# A helical minibinder against a SWIM-type domain-containing protein

A phenylalanine, set between a lysine and a tyrosine on a strand, is the landmark of this site on a SWIM-type domain-containing protein from Ignisphaera. Around it lie other strands, an acidic loop and helices bearing isoleucines. An 83-residue minibinder meets this surface with its second and third helices. All structures here are computer models, and every outcome is a prediction drawn from them, not a measurement.

Target sequence: MRFIELIDSDSGMKFYVYRGVDHDYIVSPCRMCTCKDFIVNFIGRKREYPCYHVVGFFIAIKENKIYRLYTTSDRIISVITEISYQGYSQTLRKLFKKSS

Starting binder: SIYEELAIKIIDELRKTIEEENPDKEEAQEMALDALILFVIRAREIANKDEENSDEARKGLKKLVKRVVKLVLKIIKKVLKNQ

Co-folded model of the target and the binder:
Amino acid sequence: MRFIELIDSDSGMKFYVYRGVDHDYIVSPCRMCTCKDFIVNFIGRKREYPCYHVVGFFIAIKENKIYRLYTTSDRIISVITEISYQGYSQTLRKLFKKSS
Amino acid sequence: SIYEELAIKIIDELRKTIEEENPDKEEAQEMALDALILFVIRAREIANKDEENSDEARKGLKKLVKRVVKLVLKIIKKVLKNQ
Repeated sequence: MRFIELIDSDSGMKFYVYRGVDHDYIVSPCRMCTCKDFIVNFIGRKREYPCYHVVGFFIAIKENKIYRLYTTSDRIISVITEISYQGYSQTLRKLFKKSS
Repeated sequence: SIYEELAIKIIDELRKTIEEENPDKEEAQEMALDALILFVIRAREIANKDEENSDEARKGLKKLVKRVVKLVLKIIKKVLKNQ
């Protein structure tokens, strides 16, 4: 499962995370991503199309292939923080292990 | 610090935008998510230019990132509750 929608059970707020093998990315579908390709090539070099993750999330939403995961605010804070400062979230992997 | 100034700017801009545009729940979530991604992008850009990669600086950035995430959630929860 690569295209993940994290839903805060308390507030209903949705976060979109691409789960890679070695790297995870925070994505705003159709708009932006924290990945290097988006930053360097779309923003920096003004390529006409965004990264795979932005486009892929749009397609996954359209095709109903988003993996939806309800969790707590604390777990979401941990996932987003880990991706933000180190580009990988072990908390995210633990959420999948428990959901199976 | 430069990171704290960035965080304040982005959070203030998010609050201002929500107040001025009075977005619905979905629009507010998009604005909050965009603000968070923008913070991450800009913080990494600053870190790449600055050769200060000490353990103390890294620990401070982690704590700041966590605080920013919590604040974004707090802002959006208030908006979602009111609608």

Mutations always refer to the binder. Each candidate is built on, and compared with, the reference: the best design up to that point.

## Helix 2 and the target's strands

The first candidate is L33F/D55E. Binder L33 rests on target Y16 and S28, while D55 has no stable partner. The pair ranks lower. The new ring also reaches target F15, I26 and V27, but E55 finds nothing, and binder I37 loses target T34. Broader contact at one position does not guarantee a better design.

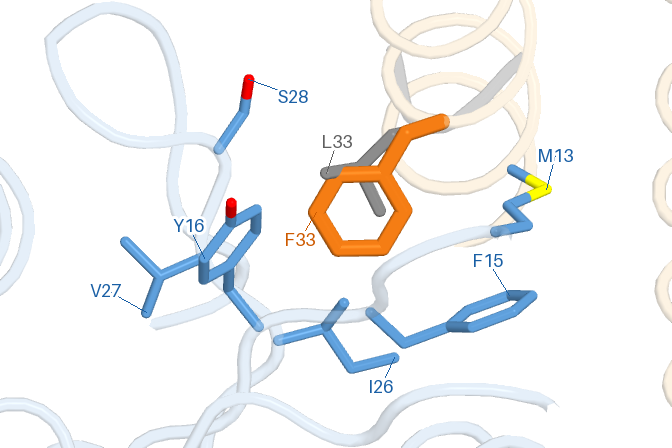
L33F beside target F15, Y16, I26, V27 and S28, with the old side chain in gray, the new one in orange and target residues in blue. Only one of the repeated predictions is pictured each time, with dashes for its possible hydrogen bonds; the description keeps to bonds found in a majority of the models.

L33F/V40I combines the same ring with a change at binder V40, which lies against target T34 and S84. The calculation disfavors it. I40 keeps the valine's partners and F33 spreads over the strands as before, while binder I37 again loses target T34. The ring may displace its neighbors, though neither candidate tests it alone.

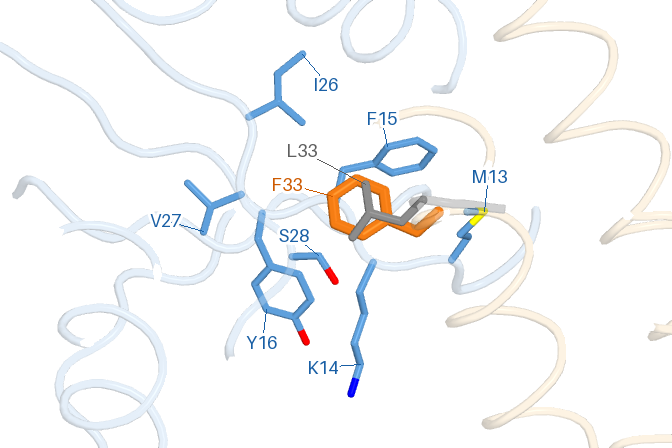
L33F with target F15, Y16, I26, V27 and S28.

In D34Y/L80N, binder D34 starts with a hydrogen bond to target S28, a salt bridge to R31 and contact with M32; binder L80 touches target S11 and M13. The ranking hardly moves, so the reference stays. Y34 retains only target M32, and N80 hydrogen-bonds to the backbone of target S11. New packing by binder A32 and V72 on target M13 may offset the lost polar contacts.

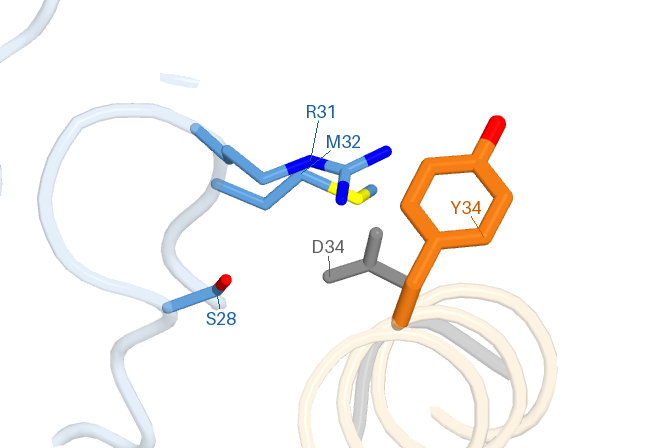
D34Y with target S28, R31 and M32.

A32L/L36A enlarges a residue that grazes target M13 and shrinks one that leans on target I80. This is predicted to weaken binding greatly. The model cannot place the binder with confidence, so there are no new contacts to interpret. Crowding at position 32 and a cavity at 36 are both plausible causes.

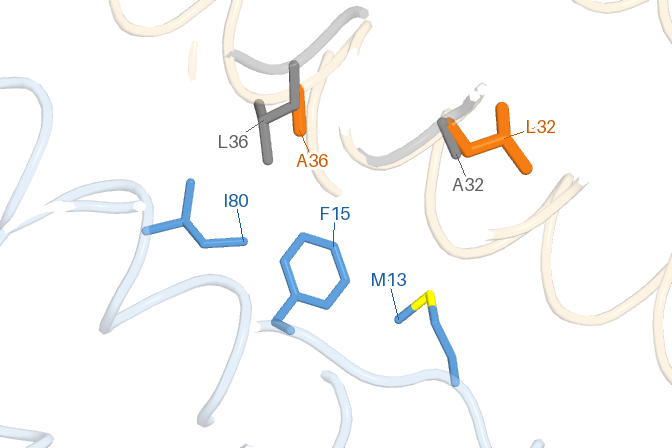
A32L and L36A with target M13, F15 and I80.

## The charged rim and the target's helices

E30D/K77R alters salt-bridging residues. Binder E30 pairs with target R31, while binder K77 pairs with target D8 and D10, touches S11 and hydrogen-bonds to S73. The candidate ranks level with the reference and is not kept. Both replacements preserve those interactions, suggesting that these sites tolerate a different side chain of the same charge.

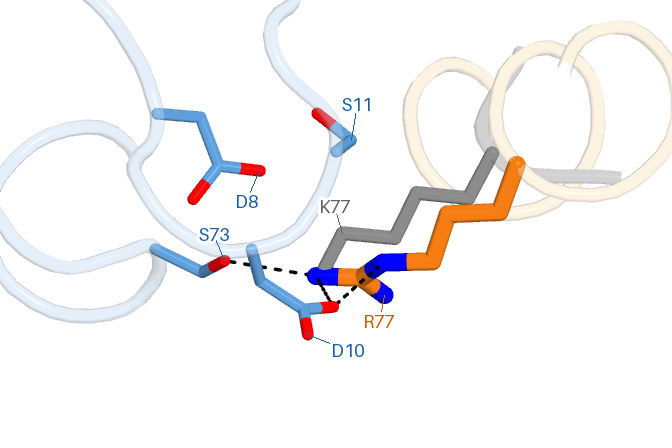
K77R with target D8, D10, S11 and S73.

A32W/K70F puts aromatic rings in place of binder A32, at the fringe of target M13, and K70, which lies on target I77. It ranks far lower. F70 still meets target I77, but W32 has no lasting partner, and binder L33, L36 and K66 lose target Y16, I80 and I77, respectively. The added bulk may shift how the helices sit.

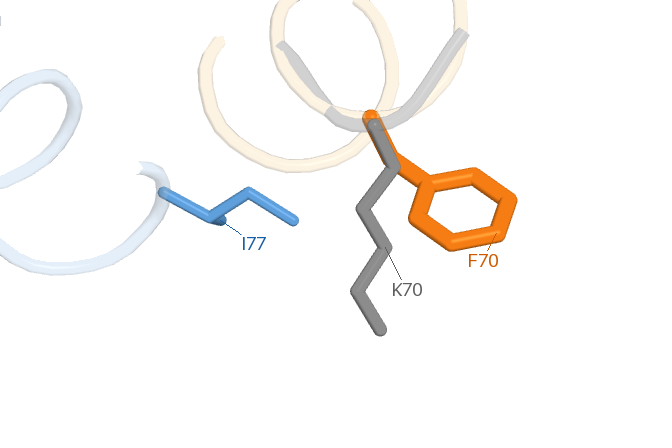
K70F with target I77.

R44E/K62A replaces binder R44, which hydrogen-bonds to the backbone of target T34, I83 and S84, and K62, which rests on target Y85. The calculation favors the pair, and it becomes the reference. E44 only brushes target S84, A62 still reaches Y85, and binder A32 and V72 gain target M13. The lost hydrogen bonds make this hard to explain from contacts; removing long, positive side chains may let the binder settle differently.

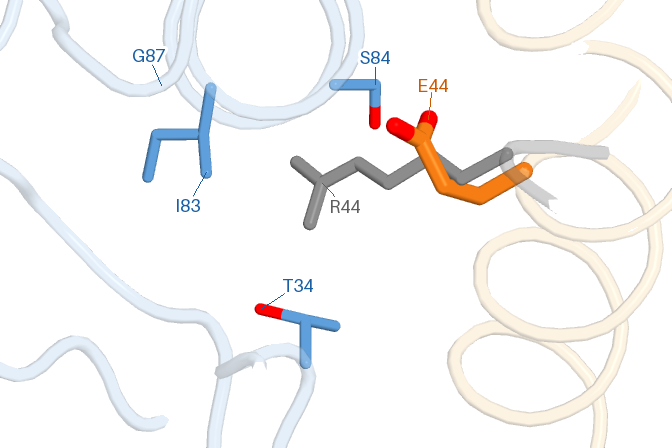
R44E with target T34, I83, S84 and G87.

## The aromatic patch and its neighbors

Binder L33 now covers target F15, Y16 and S28, and L38 just reaches target M32. Mutating both, as L33G/L38Y, is predicted to weaken binding. G33 merely skims target M13, Y38 makes no consistent contact, and binder E30 loses its salt bridge to target R31. Glycine probably leaves the patch uncovered, and it also tends to destabilize helices.

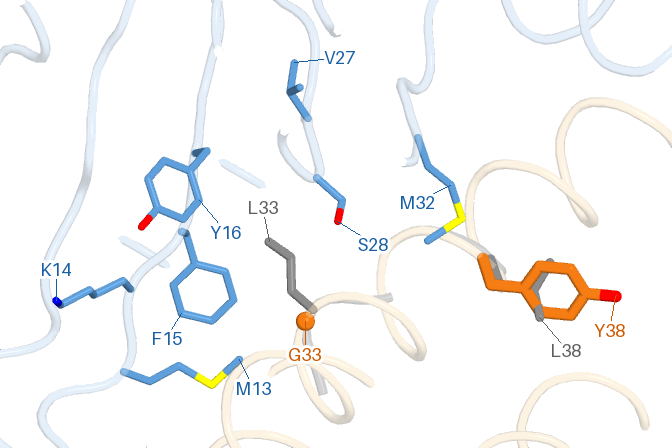
L33G and L38Y with target F15, Y16, S28 and M32.

L33F/V69T changes that same leucine along with binder V69, which sits on target I77 and I80. This candidate ranks higher and takes over as the reference. F33 spans target F15, Y16, I26, V27 and S28, while T69 keeps only I77; binder D55 gains a hydrogen bond to target Y85. The ring had the same partners in the disfavored candidates, so its value seems to depend on context, whether T69, the inherited R44E/K62A or both.

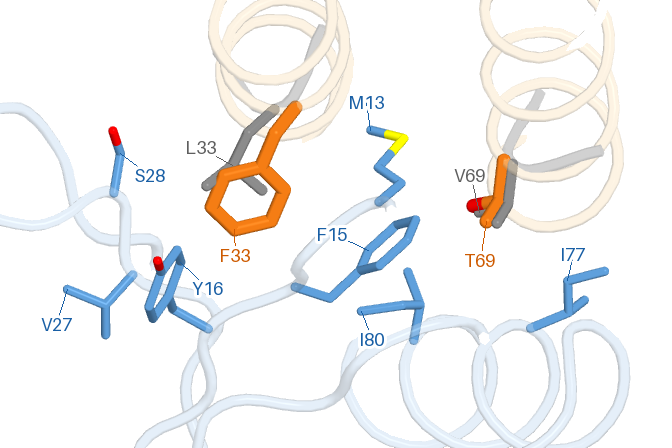
L33F and V69T with target F15, Y16, V27, S28, I77 and I80.

E30I/I41F removes the acid paired with target R31 and enlarges binder I41, which nestles among target M32, C33, T34, F38 and I39. It is strongly disfavored. I30 hardly reaches target R31, and F41 contacts target I39 and I43, away from most of the isoleucine's partners. The ring may be too large for that recess, although the lost salt bridge could contribute.

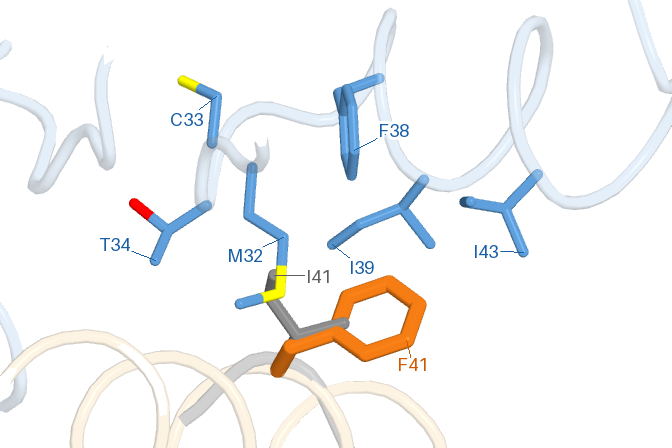
I41F with target M32, C33, T34, F38, I39 and I43.

I37K/K77A changes binder I37, seated on target I26, V27, S28 and M32, and binder K77, which touches target S11 and forms a salt bridge with D10. Predicted binding falls sharply, and no reliable arrangement of the complex emerges. Burying a charge among mostly nonpolar residues is a likely cost, here compounded by removing a charge pair at the rim.

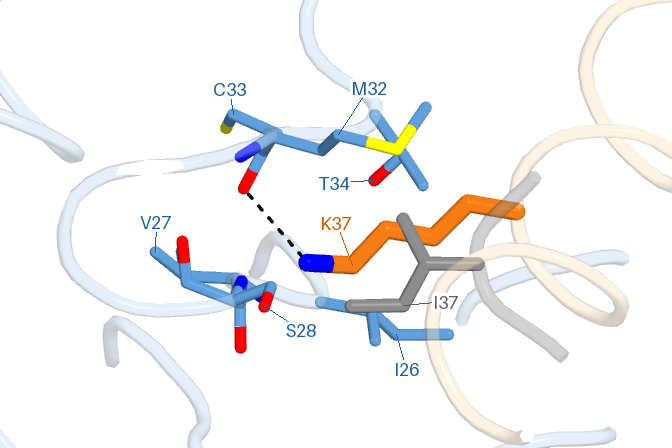
I37K with target I26, V27, S28 and M32.

In E45Q/D55G, binder E45 is only loosely near target I39 and I43, whereas D55 lies against target Y85 and hydrogen-bonds to it. The calculation is indifferent, and the reference stands. Q45 remains peripheral and G55 all but loses the tyrosine, which suggests that this hydrogen bond is dispensable.

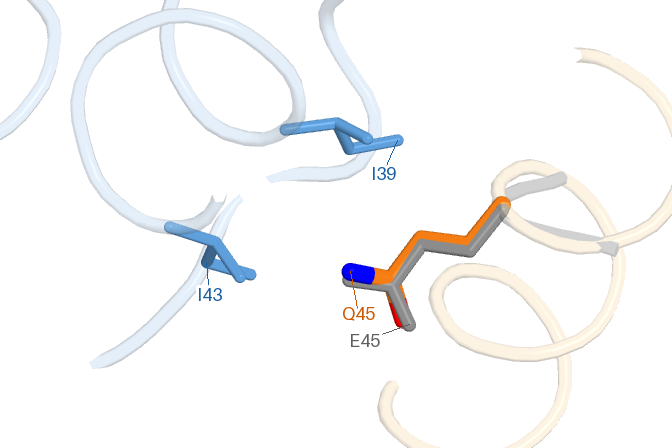
E45Q with target I39 and I43.

E30W/F33D replaces the partner of target R31 and the ring stretching from target F15 to S28. The result ranks much lower. W30 finds no stable contact, and D33 only grazes target M13 through Y16. Binder I41 also loses target C33 and T34. A short, charged side chain is probably a poor cover for this hydrophobic patch, though the mutations are not separated.

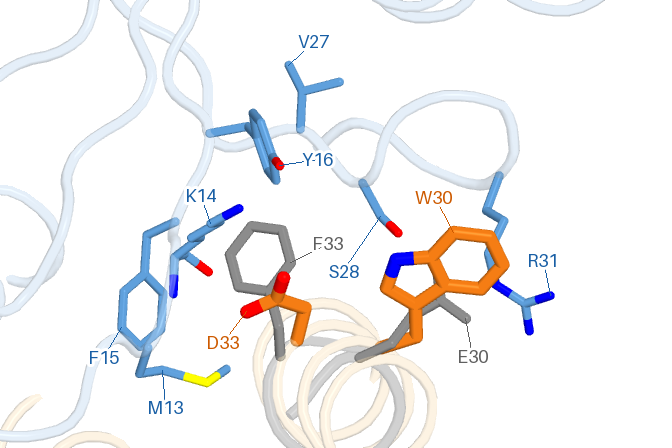
F33D and E30W with target F15, Y16, S28 and R31.

I37V/I41V trims a methyl group from each of two isoleucines: binder I37, on target I26, V27, S28 and M32, and binder I41, in the recess between target M32 and I39. The change is predicted to strengthen binding and is adopted as the reference. V37 retains target S28 and M32, V41 retains T34, and binder L38 gains target M32, even as binder E30 loses its salt bridge. Smaller nonpolar side chains may let helix 2 seat more comfortably.

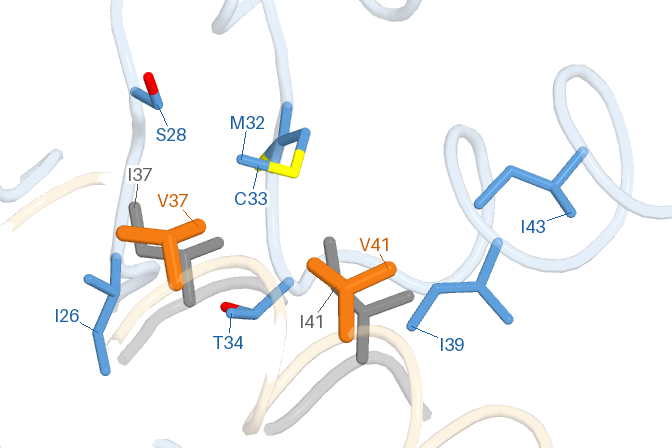
I37V and I41V with target I26, S28, M32, T34 and I39.

## The strand and the acidic loop

Q29M/F33W changes binder Q29, which touches target M13 and hydrogen-bonds to the backbone of S11, and enlarges the ring over the aromatic patch. It ranks about the same and is not carried forward. M29 lies on target G12 and M13. W33 keeps most of the phenylalanine's partners, trades target S28 for I80 and hydrogen-bonds to the backbone of V27. The patch appears to have room for a larger aromatic.

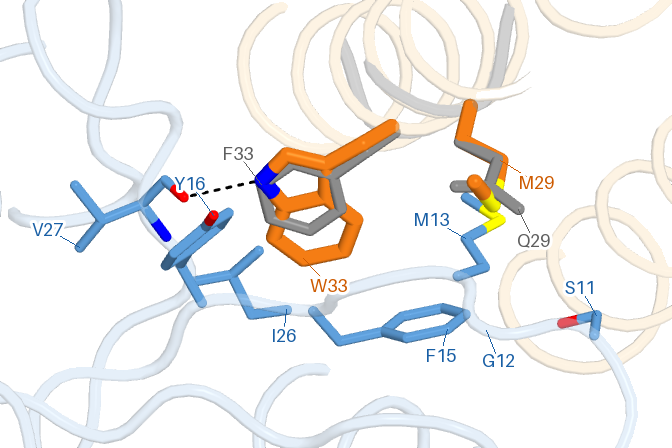
F33W and Q29M with target G12, M13, F15, Y16, I26 and V27.

L73K/L80F replaces binder L73, which contacts target D8, M13, F15 and I77, and binder L80, next to target S11. Predicted binding is essentially unchanged, as is the reference. K73 stays on target F15 while forming a salt bridge to D8 and a hydrogen bond to S73; F80 has no persistent partner. Lysine's carbon chain and charged tip may suit this boundary between nonpolar and acidic surfaces.

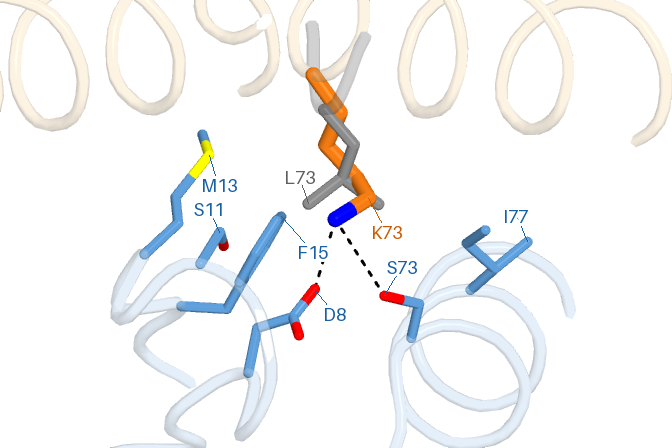
L73K with target D8, F15, S73 and I77.

F33M/K59F exchanges the ring on the target's strands for a flexible chain and mutates binder K59, which rests on target Y85. The calculation disfavors this combination. M33 holds only target F15. F59 stays on target Y85, but binder D55 loses its hydrogen bond there. Reduced coverage of the strands is a likely cause, though F59 may share in it.

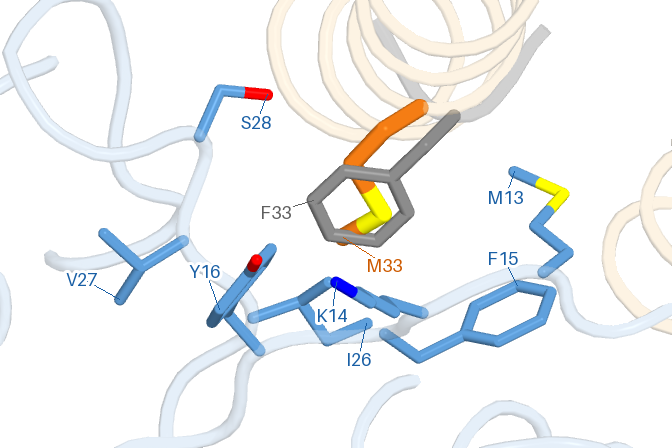
F33M with target F15, Y16, I26, V27 and S28.

F33T/L73K alters the ring and the leucine that both press on target F15. It ranks below the reference. T33 touches target F15 and hydrogen-bonds to the backbone of K14, but gives up the rest of the patch. K73 forms salt bridges with target D8 and D10. Since L73K was tolerated alongside L80F, the small polar threonine is the likelier liability.

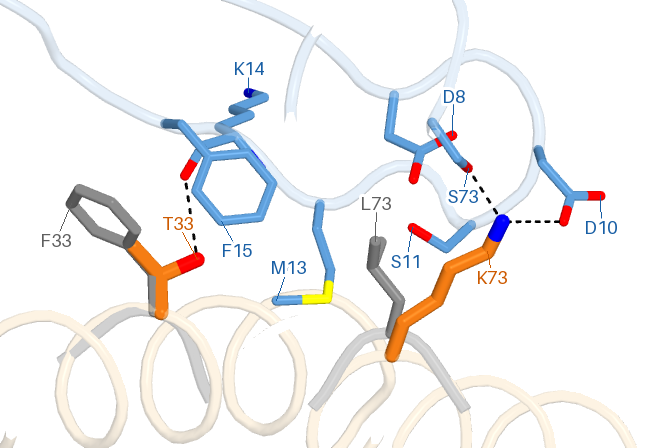
F33T and L73K with target D8, D10, K14, F15 and S73.

## What the target wants

The best design overall carries R44E/K62A, L33F/V69T and I37V/I41V. It ranks far above the starting binder, and its interface is modeled with confidence.

Final binder: SIYEELAIKIIDELRKTIEEENPDKEEAQEMAFDALVLFVVRAEEIANKDEENSDEARKGLAKLVKRVTKLVLKIIKKVLKNQ

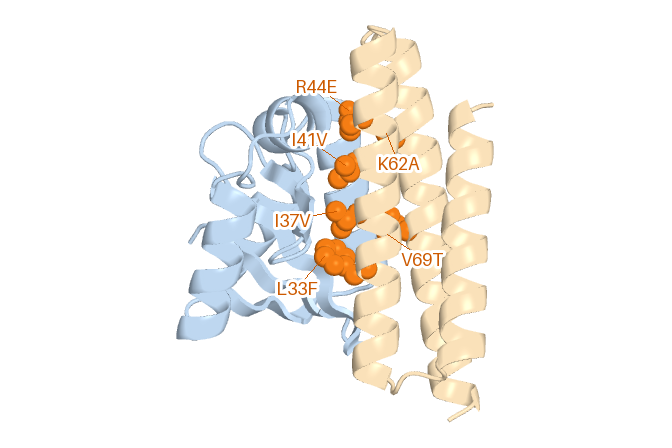
The whole final complex, with the target in pale blue, the binder in pale orange and side chains that differ from the start as orange spheres.

On helix 2, the predictions favor a large aromatic at binder position 33, over target F15, Y16 and I26 through S28, provided the surrounding residues suit it. Phenylalanine is retained and tryptophan appears tolerated. Compact nonpolar residues are preferred at binder positions 37 and 41, facing target S28, M32 and T34. The design also keeps a small residue at 32 against target M13 and a leucine at 36 against target F15.

On helix 3, binder K66, T69 and K70 meet target I77, while A62 and its neighbors meet target Y85. Binder position 73 accepts leucine or lysine beside target F15, and position 77 accepts lysine or arginine by the acidic loop. Individual polar contacts seem less important: those of binder E30, D34, R44 and D55 each disappear in a candidate that ranks level or higher.

The calculations argue against glycine, aspartate, threonine or methionine at binder position 33, extra bulk at 32 or 41, and a charge at 37. Because every mutation comes paired with another, these preferences are inferences about combinations, and a close fit appears to matter more than added contacts.